# Side-chain chemistry of a minibinder for the Neuron navigator 2 CH domain

The site on the calponin-homology (CH) domain of human Neuron navigator 2 mixes aromatic and aliphatic side chains with charged ones on a largely helical surface. A binder has to fit that surface while compensating any polar group that it takes out of water.

Target sequence: GFDTQIYTDWANHYLAKSGHKRLIRDLQQDVTDGVLLAQIIQVVANEKIEDINGCPKNRSQMIENIDACLNFLAAKGINIQGLSAEEIRNGNLKAILGLFFSLSRYKQ

Starting minibinder, 69 residues: DEEEPNEGLTIDEKFARQQRRLARIAARQLAAAGQGISVEVVESADDEALDKLALALYDQLVDVLVEAQ

Predicted complex (target, then binder):
Amino acid sequence: GFDTQIYTDWANHYLAKSGHKRLIRDLQQDVTDGVLLAQIIQVVANEKIEDINGCPKNRSQMIENIDACLNFLAAKGINIQGLSAEEIRNGNLKAILGLFFSLSRYKQ
Amino acid sequence: DEEEPNEGLTIDEKFARQQRRLARIAARQLAAAGQGISVEVVESADDEALDKLALALYDQLVDVLVEAQ
């Protein structure tokens, strides 16, 4: 069978590699504030993402974080078509898996 | 020996293997629906061809994974 655990394991591999202490426990919940997501992308791309709010206080700030992540990926030529910051913030499984699938292109 | 170790694969290799398996399933679904790919191409696809299919069909691939949950 197929499961989503490989996505969690993949993301946690790169988070751990960077020395970050916070890891993903629940893929659908833990990336929705955009902070952990930004950390993963920065490690994989080896480049900082500007304007990430490390302690977002509300849904809007979380969506802004995710938008910053998506805009960063688009600027690097990663196909983000069909990906929605709002759906990722909502914990939509398809949106989150699609994001990680697109991000995995950095590692082919 | 050229056979890959069981769970000794890197995380990137494990990810790629699942993507290839999902890509073949997604391509089979499109072939069955008459969507521009032949069953012969899908069934004969090697790893390189499956990697290309995964990129071309990533939305369908993700749908397959979601449906499997």

The binder meets the target mainly through its first and third helices. All structures here are computed models, and every binding outcome is predicted from them rather than measured.

## 1. Asp12→Met and Val62→Glu

With Asp12→Met and Val62→Glu together, the modelled interaction gets far weaker, and the starting design is retained. Binder Asp12 originally hydrogen-bonds to target Trp10 and Tyr14, while Val62 rests against target Lys94 and Leu97. The candidate cannot be placed reliably, so its contacts are unknown. Losing hydrogen bonds and forcing a charge into a nonpolar contact are both plausible costs.

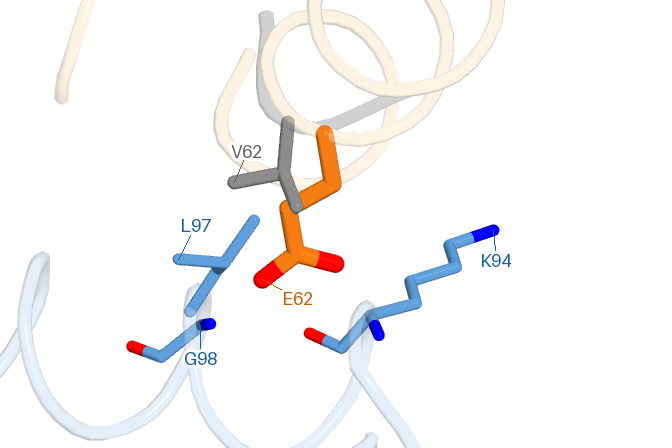
Val62→Glu, with the old side chain in gray, the new one in orange, and target Lys94, Leu97 and Gly98 in blue. In every panel, a dashed line is a polar contact in that particular model; the text counts only contacts that most of the models share.

## 2. Phe15→Val

Phe15→Val, in the first helix, is predicted to stabilize the complex and is carried forward. Phenylalanine touches target Ile6, Tyr7, Trp10 and Ser104; valine keeps Ile6 and Trp10. Binder Gln19 gains a hydrogen bond to target Ser104, suggesting that the smaller side chain lets its neighbours settle closer.

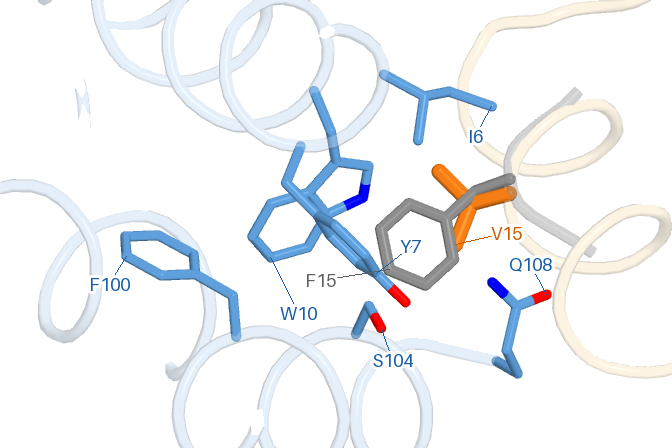
Phe15→Val among target Ile6, Tyr7, Trp10 and Ser104.

## 3. Leu55→Gln

Expected affinity hardly moves with Leu55→Gln, so leucine stays. In the third helix, packing against target Arg105 gives way to a hydrogen bond with the same residue, apparently an even exchange.

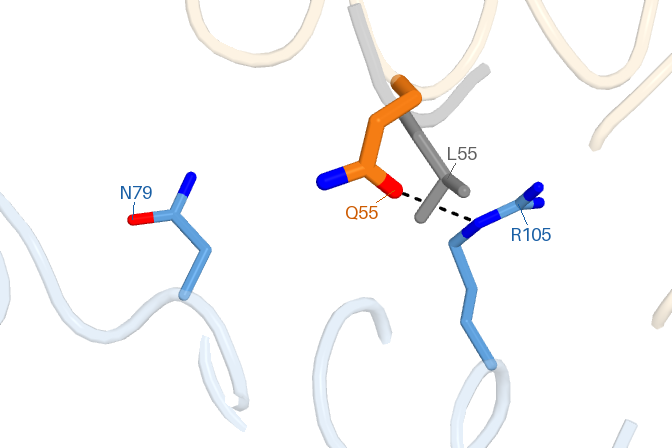
Leu55→Gln near target Asn79 and Arg105.

## 4. Asp1→Glu

Asp1→Glu leaves the modelled interaction about the same and is not kept. Neither acid holds a lasting target contact from the binder's N-terminal loop, so an extra methylene probably has little to influence.

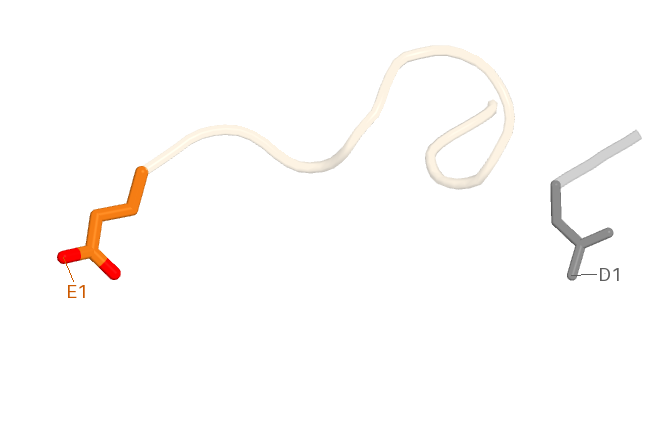
Asp1→Glu, with the old binder overlaid on the new pose and no target residue close enough to draw.

## 5. Gln18→Arg and Leu55→Asp

The pair Gln18→Arg and Leu55→Asp is expected to enhance affinity, and both join Val15 in the best design so far. Binder Arg18 retains the glutamine's contacts with target Phe2 and Ile6, and replaces a hydrogen bond to the backbone of target Asp3 with a salt bridge to its side chain. Binder Asp55 forms a salt bridge with target Arg105, where leucine offers only packing. Complementary charge is the likely benefit, although neither mutation can be credited alone.

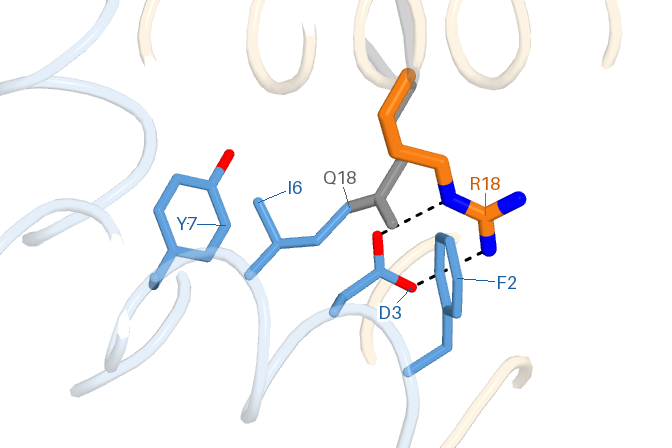
Gln18→Arg beside target Phe2, Asp3, Ile6 and Tyr7.

## 6. Gln19→Leu and Asp63→Tyr

Combining Gln19→Leu with Asp63→Tyr is predicted to destabilize the complex, and both are dropped. Binder Leu19 still touches target Phe101 but cannot reproduce glutamine's hydrogen bonds to target Tyr7, Ser104 and Arg105. On the third helix, Tyr63 gives up aspartate's salt bridge to target Lys94 and finds no stable partner. Either loss could be responsible.

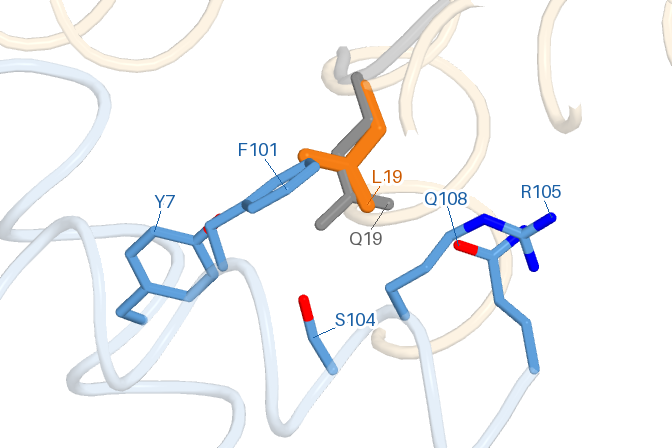
Gln19→Leu with target Tyr7, Phe101, Ser104 and Arg105.

## 7. Gln19→Glu

Gln19→Glu makes little difference to predicted affinity and is set aside. Glutamate preserves the hydrogen bonds to target Tyr7 and Ser104 and the contact with Phe101, while forming a salt bridge to target Arg105. The cost of desolvating a charge may cancel that attraction.

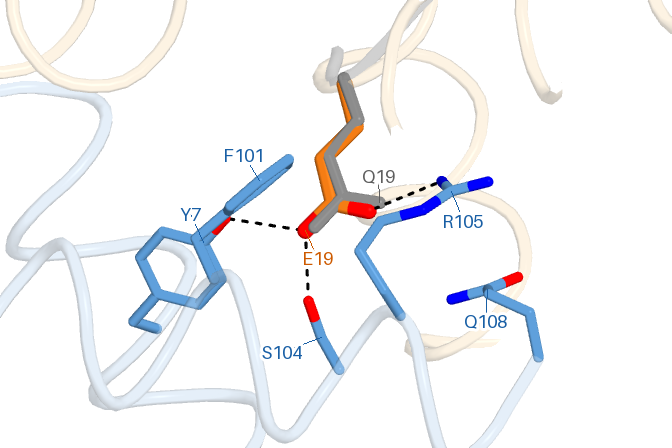
Gln19→Glu facing target Tyr7, Phe101, Ser104 and Arg105.

## 8. Asp12→Trp and Gln19→Ala

Asp12→Trp with Gln19→Ala is expected to reduce affinity sharply, so neither is kept. Binder Trp12 only grazes target Gln108, and aspartate's hydrogen bonds to target Trp10 and Tyr14 disappear. Binder Ala19 loses glutamine's hydrogen bonds and scarcely reaches target Phe101 and Arg105. New contacts from binder Glu2 to target Tyr14 and Lys17 evidently fail to compensate, and the two mutations' shares of the loss remain unresolved.

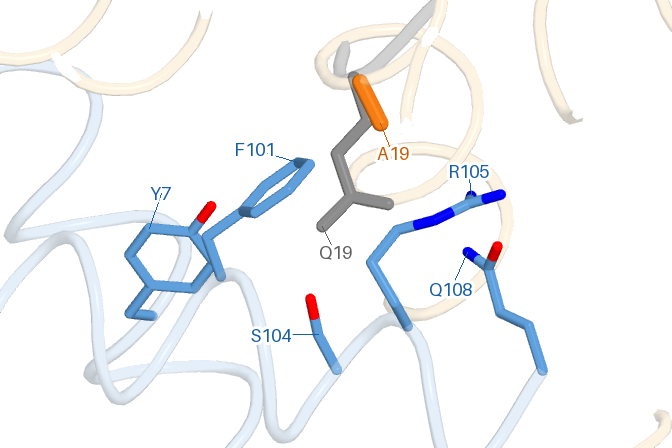
Gln19→Ala with target Tyr7, Phe101, Ser104 and Arg105.

## 9. Leu22→Thr

After Leu22→Thr, the modelled interaction gets weaker, and leucine remains. Both side chains merely brush target Asp3, so direct contacts do not explain the result. Threonine is more polar and less suited to a helix, and may unsettle the first helix, where binder Gln19 loses its hydrogen bond to target Arg105.

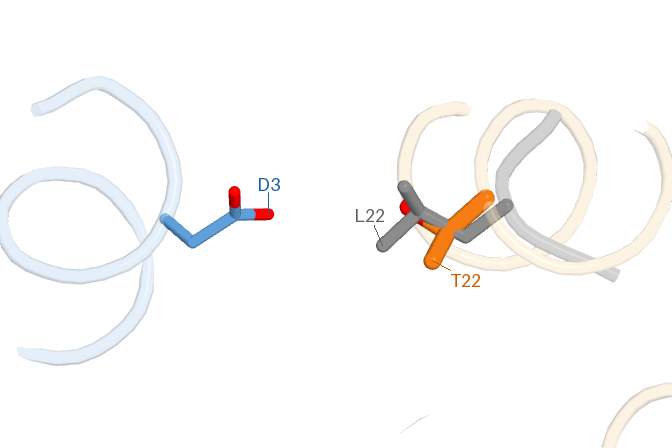
Leu22→Thr near target Asp3.

## 10. Val66→Phe

Predicted stability holds about level with Val66→Phe, which is not adopted. Near the end of the third helix, valine lies against target Lys94, and phenylalanine also reaches target Leu93. There seems to be room for the ring but little reward for it.

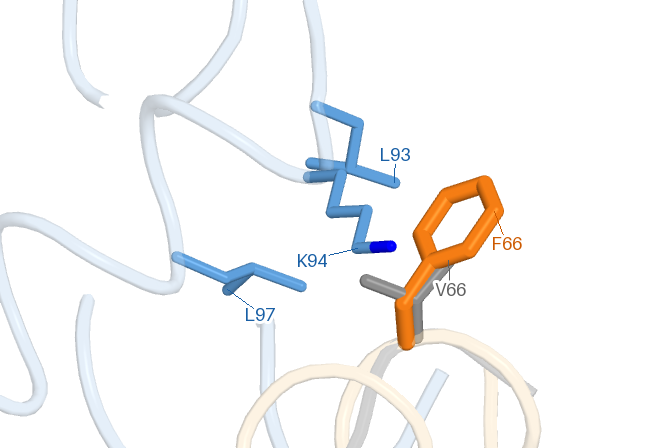
Val66→Phe beside target Leu93, Lys94 and Leu97.

## 11. Gln69→Tyr

At the binder's C-terminus, Gln69→Tyr is predicted to destabilize the complex and is discarded. Glutamine hydrogen-bonds to both backbone and side chains of target Asp3 and Thr4. Tyrosine instead leans on target Thr4 and Leu93, with a backbone-to-backbone hydrogen bond to target Gly1. A flexible amide, able to donate and accept, appears to suit this polar segment better than a bulky ring.

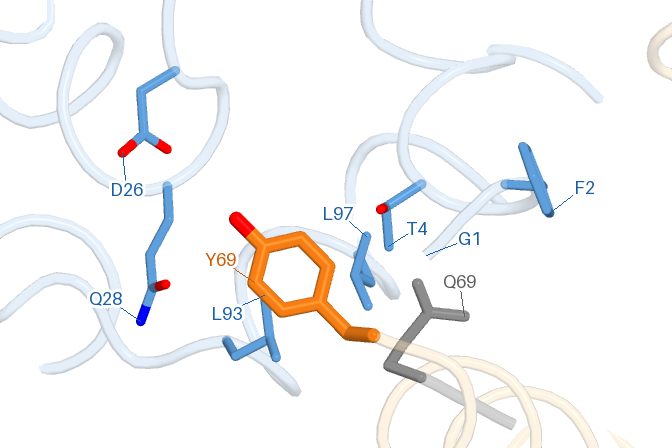
Gln69→Tyr among target Gly1, Phe2, Thr4, Leu93 and Leu97.

## 12. Asp12→Glu

The Asp12→Glu candidate roughly matches the best design so far in predicted affinity and does not replace it. Glutamate keeps the hydrogen bonds to target Trp10 and Tyr14 and adds one to target Gln108. Offering a carboxylate to the indole NH and phenolic OH probably matters more than side-chain length.

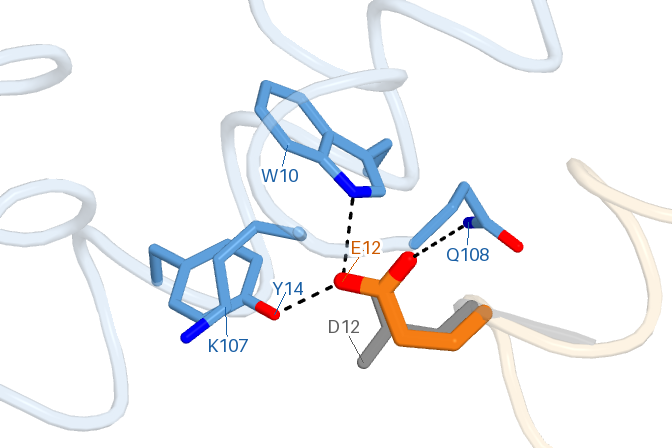
Asp12→Glu with target Trp10, Tyr14, Lys107 and Gln108.

## 13. Ile11→Asn

Ile11→Asn makes the modelled interaction much weaker and is rejected. From the first helix, isoleucine nestles against target Asp9, Trp10 and His13. With asparagine, no dependable binding arrangement emerges. A small polar amide is presumably a poor substitute for hydrocarbon against those rings.

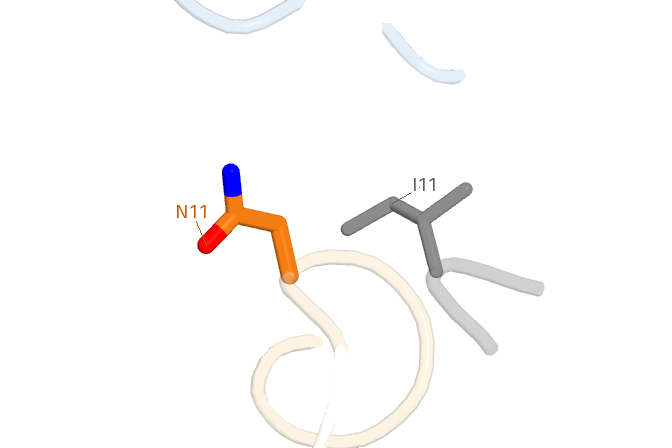
Ile11→Asn, with the old binder superimposed on the new pose and no target residue near enough to show.

## 14. Ala54→Trp

Ala54→Trp is predicted to destabilize the complex severely, so alanine stays. Tryptophan keeps alanine's contact with target Arg105 and adds target Phe101, but binder Gln19 and the backbone of binder Asp51 both lose hydrogen bonds to that arginine. The large indole may crowd this part of the third helix's interface, costing more than its packing returns.

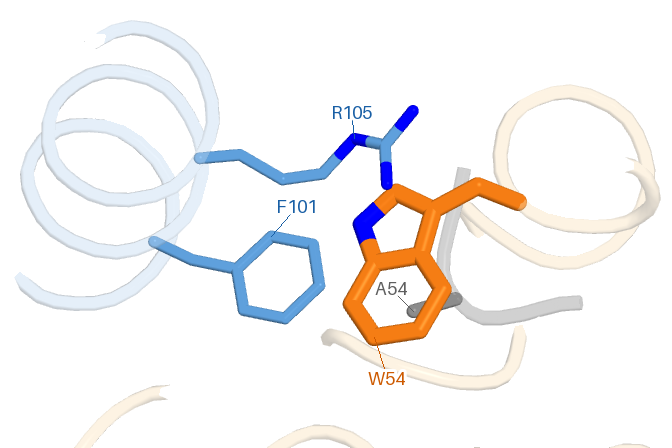
Ala54→Trp beside target Phe101 and Arg105.

## 15. Ile11→Ser

Ile11→Ser is expected to reduce affinity greatly and is also rejected. Again the binder's placement is uncertain. Serine is probably too short and polar to cover target Asp9, Trp10 and His13. Together with the asparagine result, this points to isoleucine as a hydrophobic anchor.

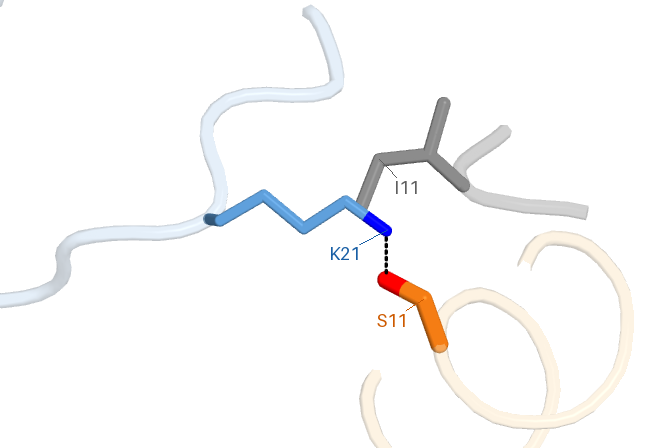
Ile11→Ser, with the old binder overlaid on the new pose and target Lys21 drawn.

## 16. Leu22→Asn

With Leu22→Asn, predicted affinity falls, and the best design so far stands. Asparagine gains a hydrogen bond to target Asp3, which leucine hardly touches, while binder Gln69 loses its bond to that residue's backbone. Since threonine also does worse, leucine may serve mainly by supporting the binder's own helical structure.

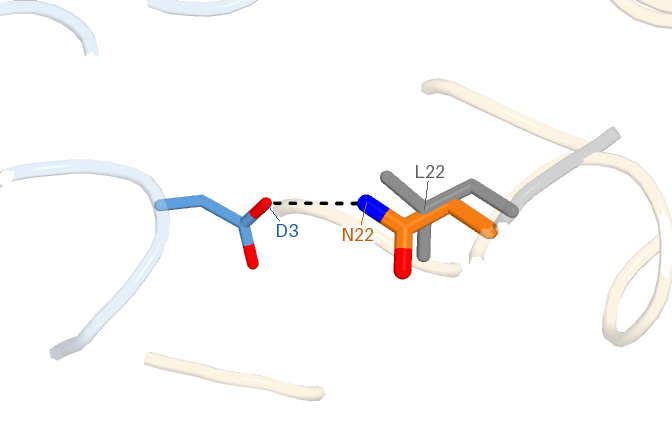
Leu22→Asn near target Asp3.

## 17. Leu65→Met

With Leu65→Met in the third helix, the modelled interaction gets stronger, and the mutation is carried forward. Leucine touches target Asp3, Tyr7 and Leu97, whereas methionine keeps only Asp3 and Leu97, so local contacts do not account for the gain. Its flexible chain may let the binder seat differently: binder Gln19 gains a hydrogen bond to target Gln108, and binder Gln69 gains one to the backbone of target Phe2.

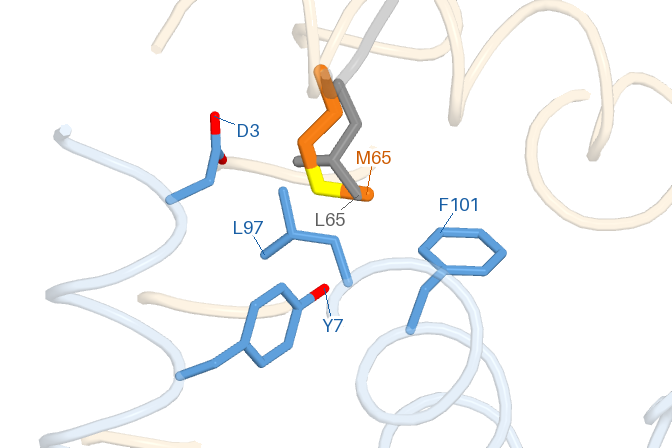
Leu65→Met among target Asp3, Tyr7, Leu97 and Phe101.

## 18. Gln19→Val

Gln19→Val leaves expected affinity essentially unchanged, and glutamine is retained. Valine still touches target Phe101 but forfeits the hydrogen bonds to target Tyr7, Ser104, Arg105 and Gln108. Those bonds may contribute little overall, or be offset by new contacts such as a salt bridge from binder Asp59 to target Lys94. This casts suspicion on Asp63→Tyr and Asp12→Trp in candidates 6 and 8, without isolating either.

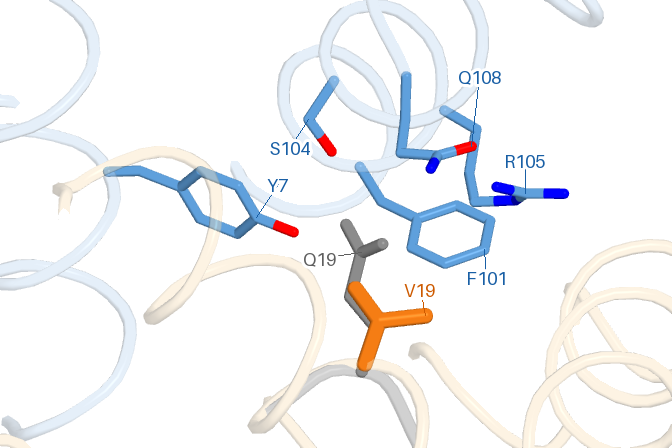
Gln19→Val with target Tyr7, Phe101, Ser104, Arg105 and Gln108.

## The final design and the target's preferences

The best design overall is candidate 17, which carries Phe15→Val, Gln18→Arg, Leu55→Asp and Leu65→Met. Its modelled interaction is far stronger than that of the start, and its interface is predicted with confidence.

Final sequence: DEEEPNEGLTIDEKVARRQRRLARIAARQLAAAGQGISVEVVESADDEALDKLADALYDQLVDVMVEAQ

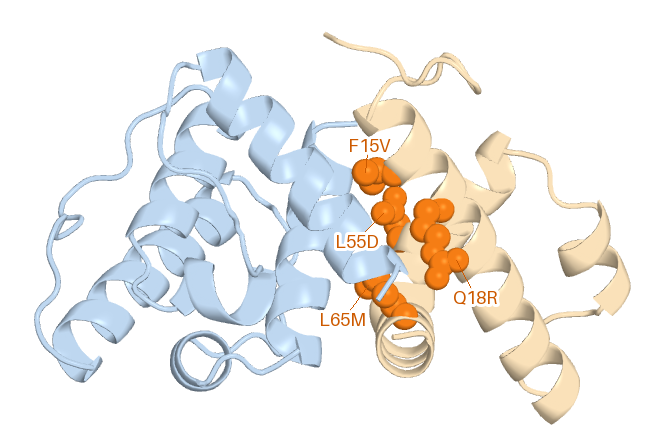
The whole final complex, with the target pale blue, the binder pale orange and side chains that differ from the start as orange spheres.

On the binder's first helix, the predictions favor hydrophobic isoleucine at position 11 and compact valine at 15, both against target Trp10, with either carboxylate at 12 accepting hydrogen bonds from target Trp10 and Tyr14. Position 19 is more permissive: glutamine, glutamate and valine all touch target Phe101 and fare similarly.

They also favor arginine at binder position 18 together with aspartate at 55, opposite target Asp3 and Arg105. Along the third helix, methionine is preferred to leucine at 65, and position 66 accepts valine or phenylalanine. Binder Tyr58 and Leu61 cover target Phe101 but are untested, while binder Val62 and Asp63 engage target Lys94 and seem worth keeping on the evidence of paired mutations. A glutamine at 69 supplies hydrogen bonds to the target's N-terminus.

The changes that the predictions disfavor are small polar residues at binder positions 11 and 22, tryptophan's bulk at 54, and tyrosine at 69, even where these bring a new contact.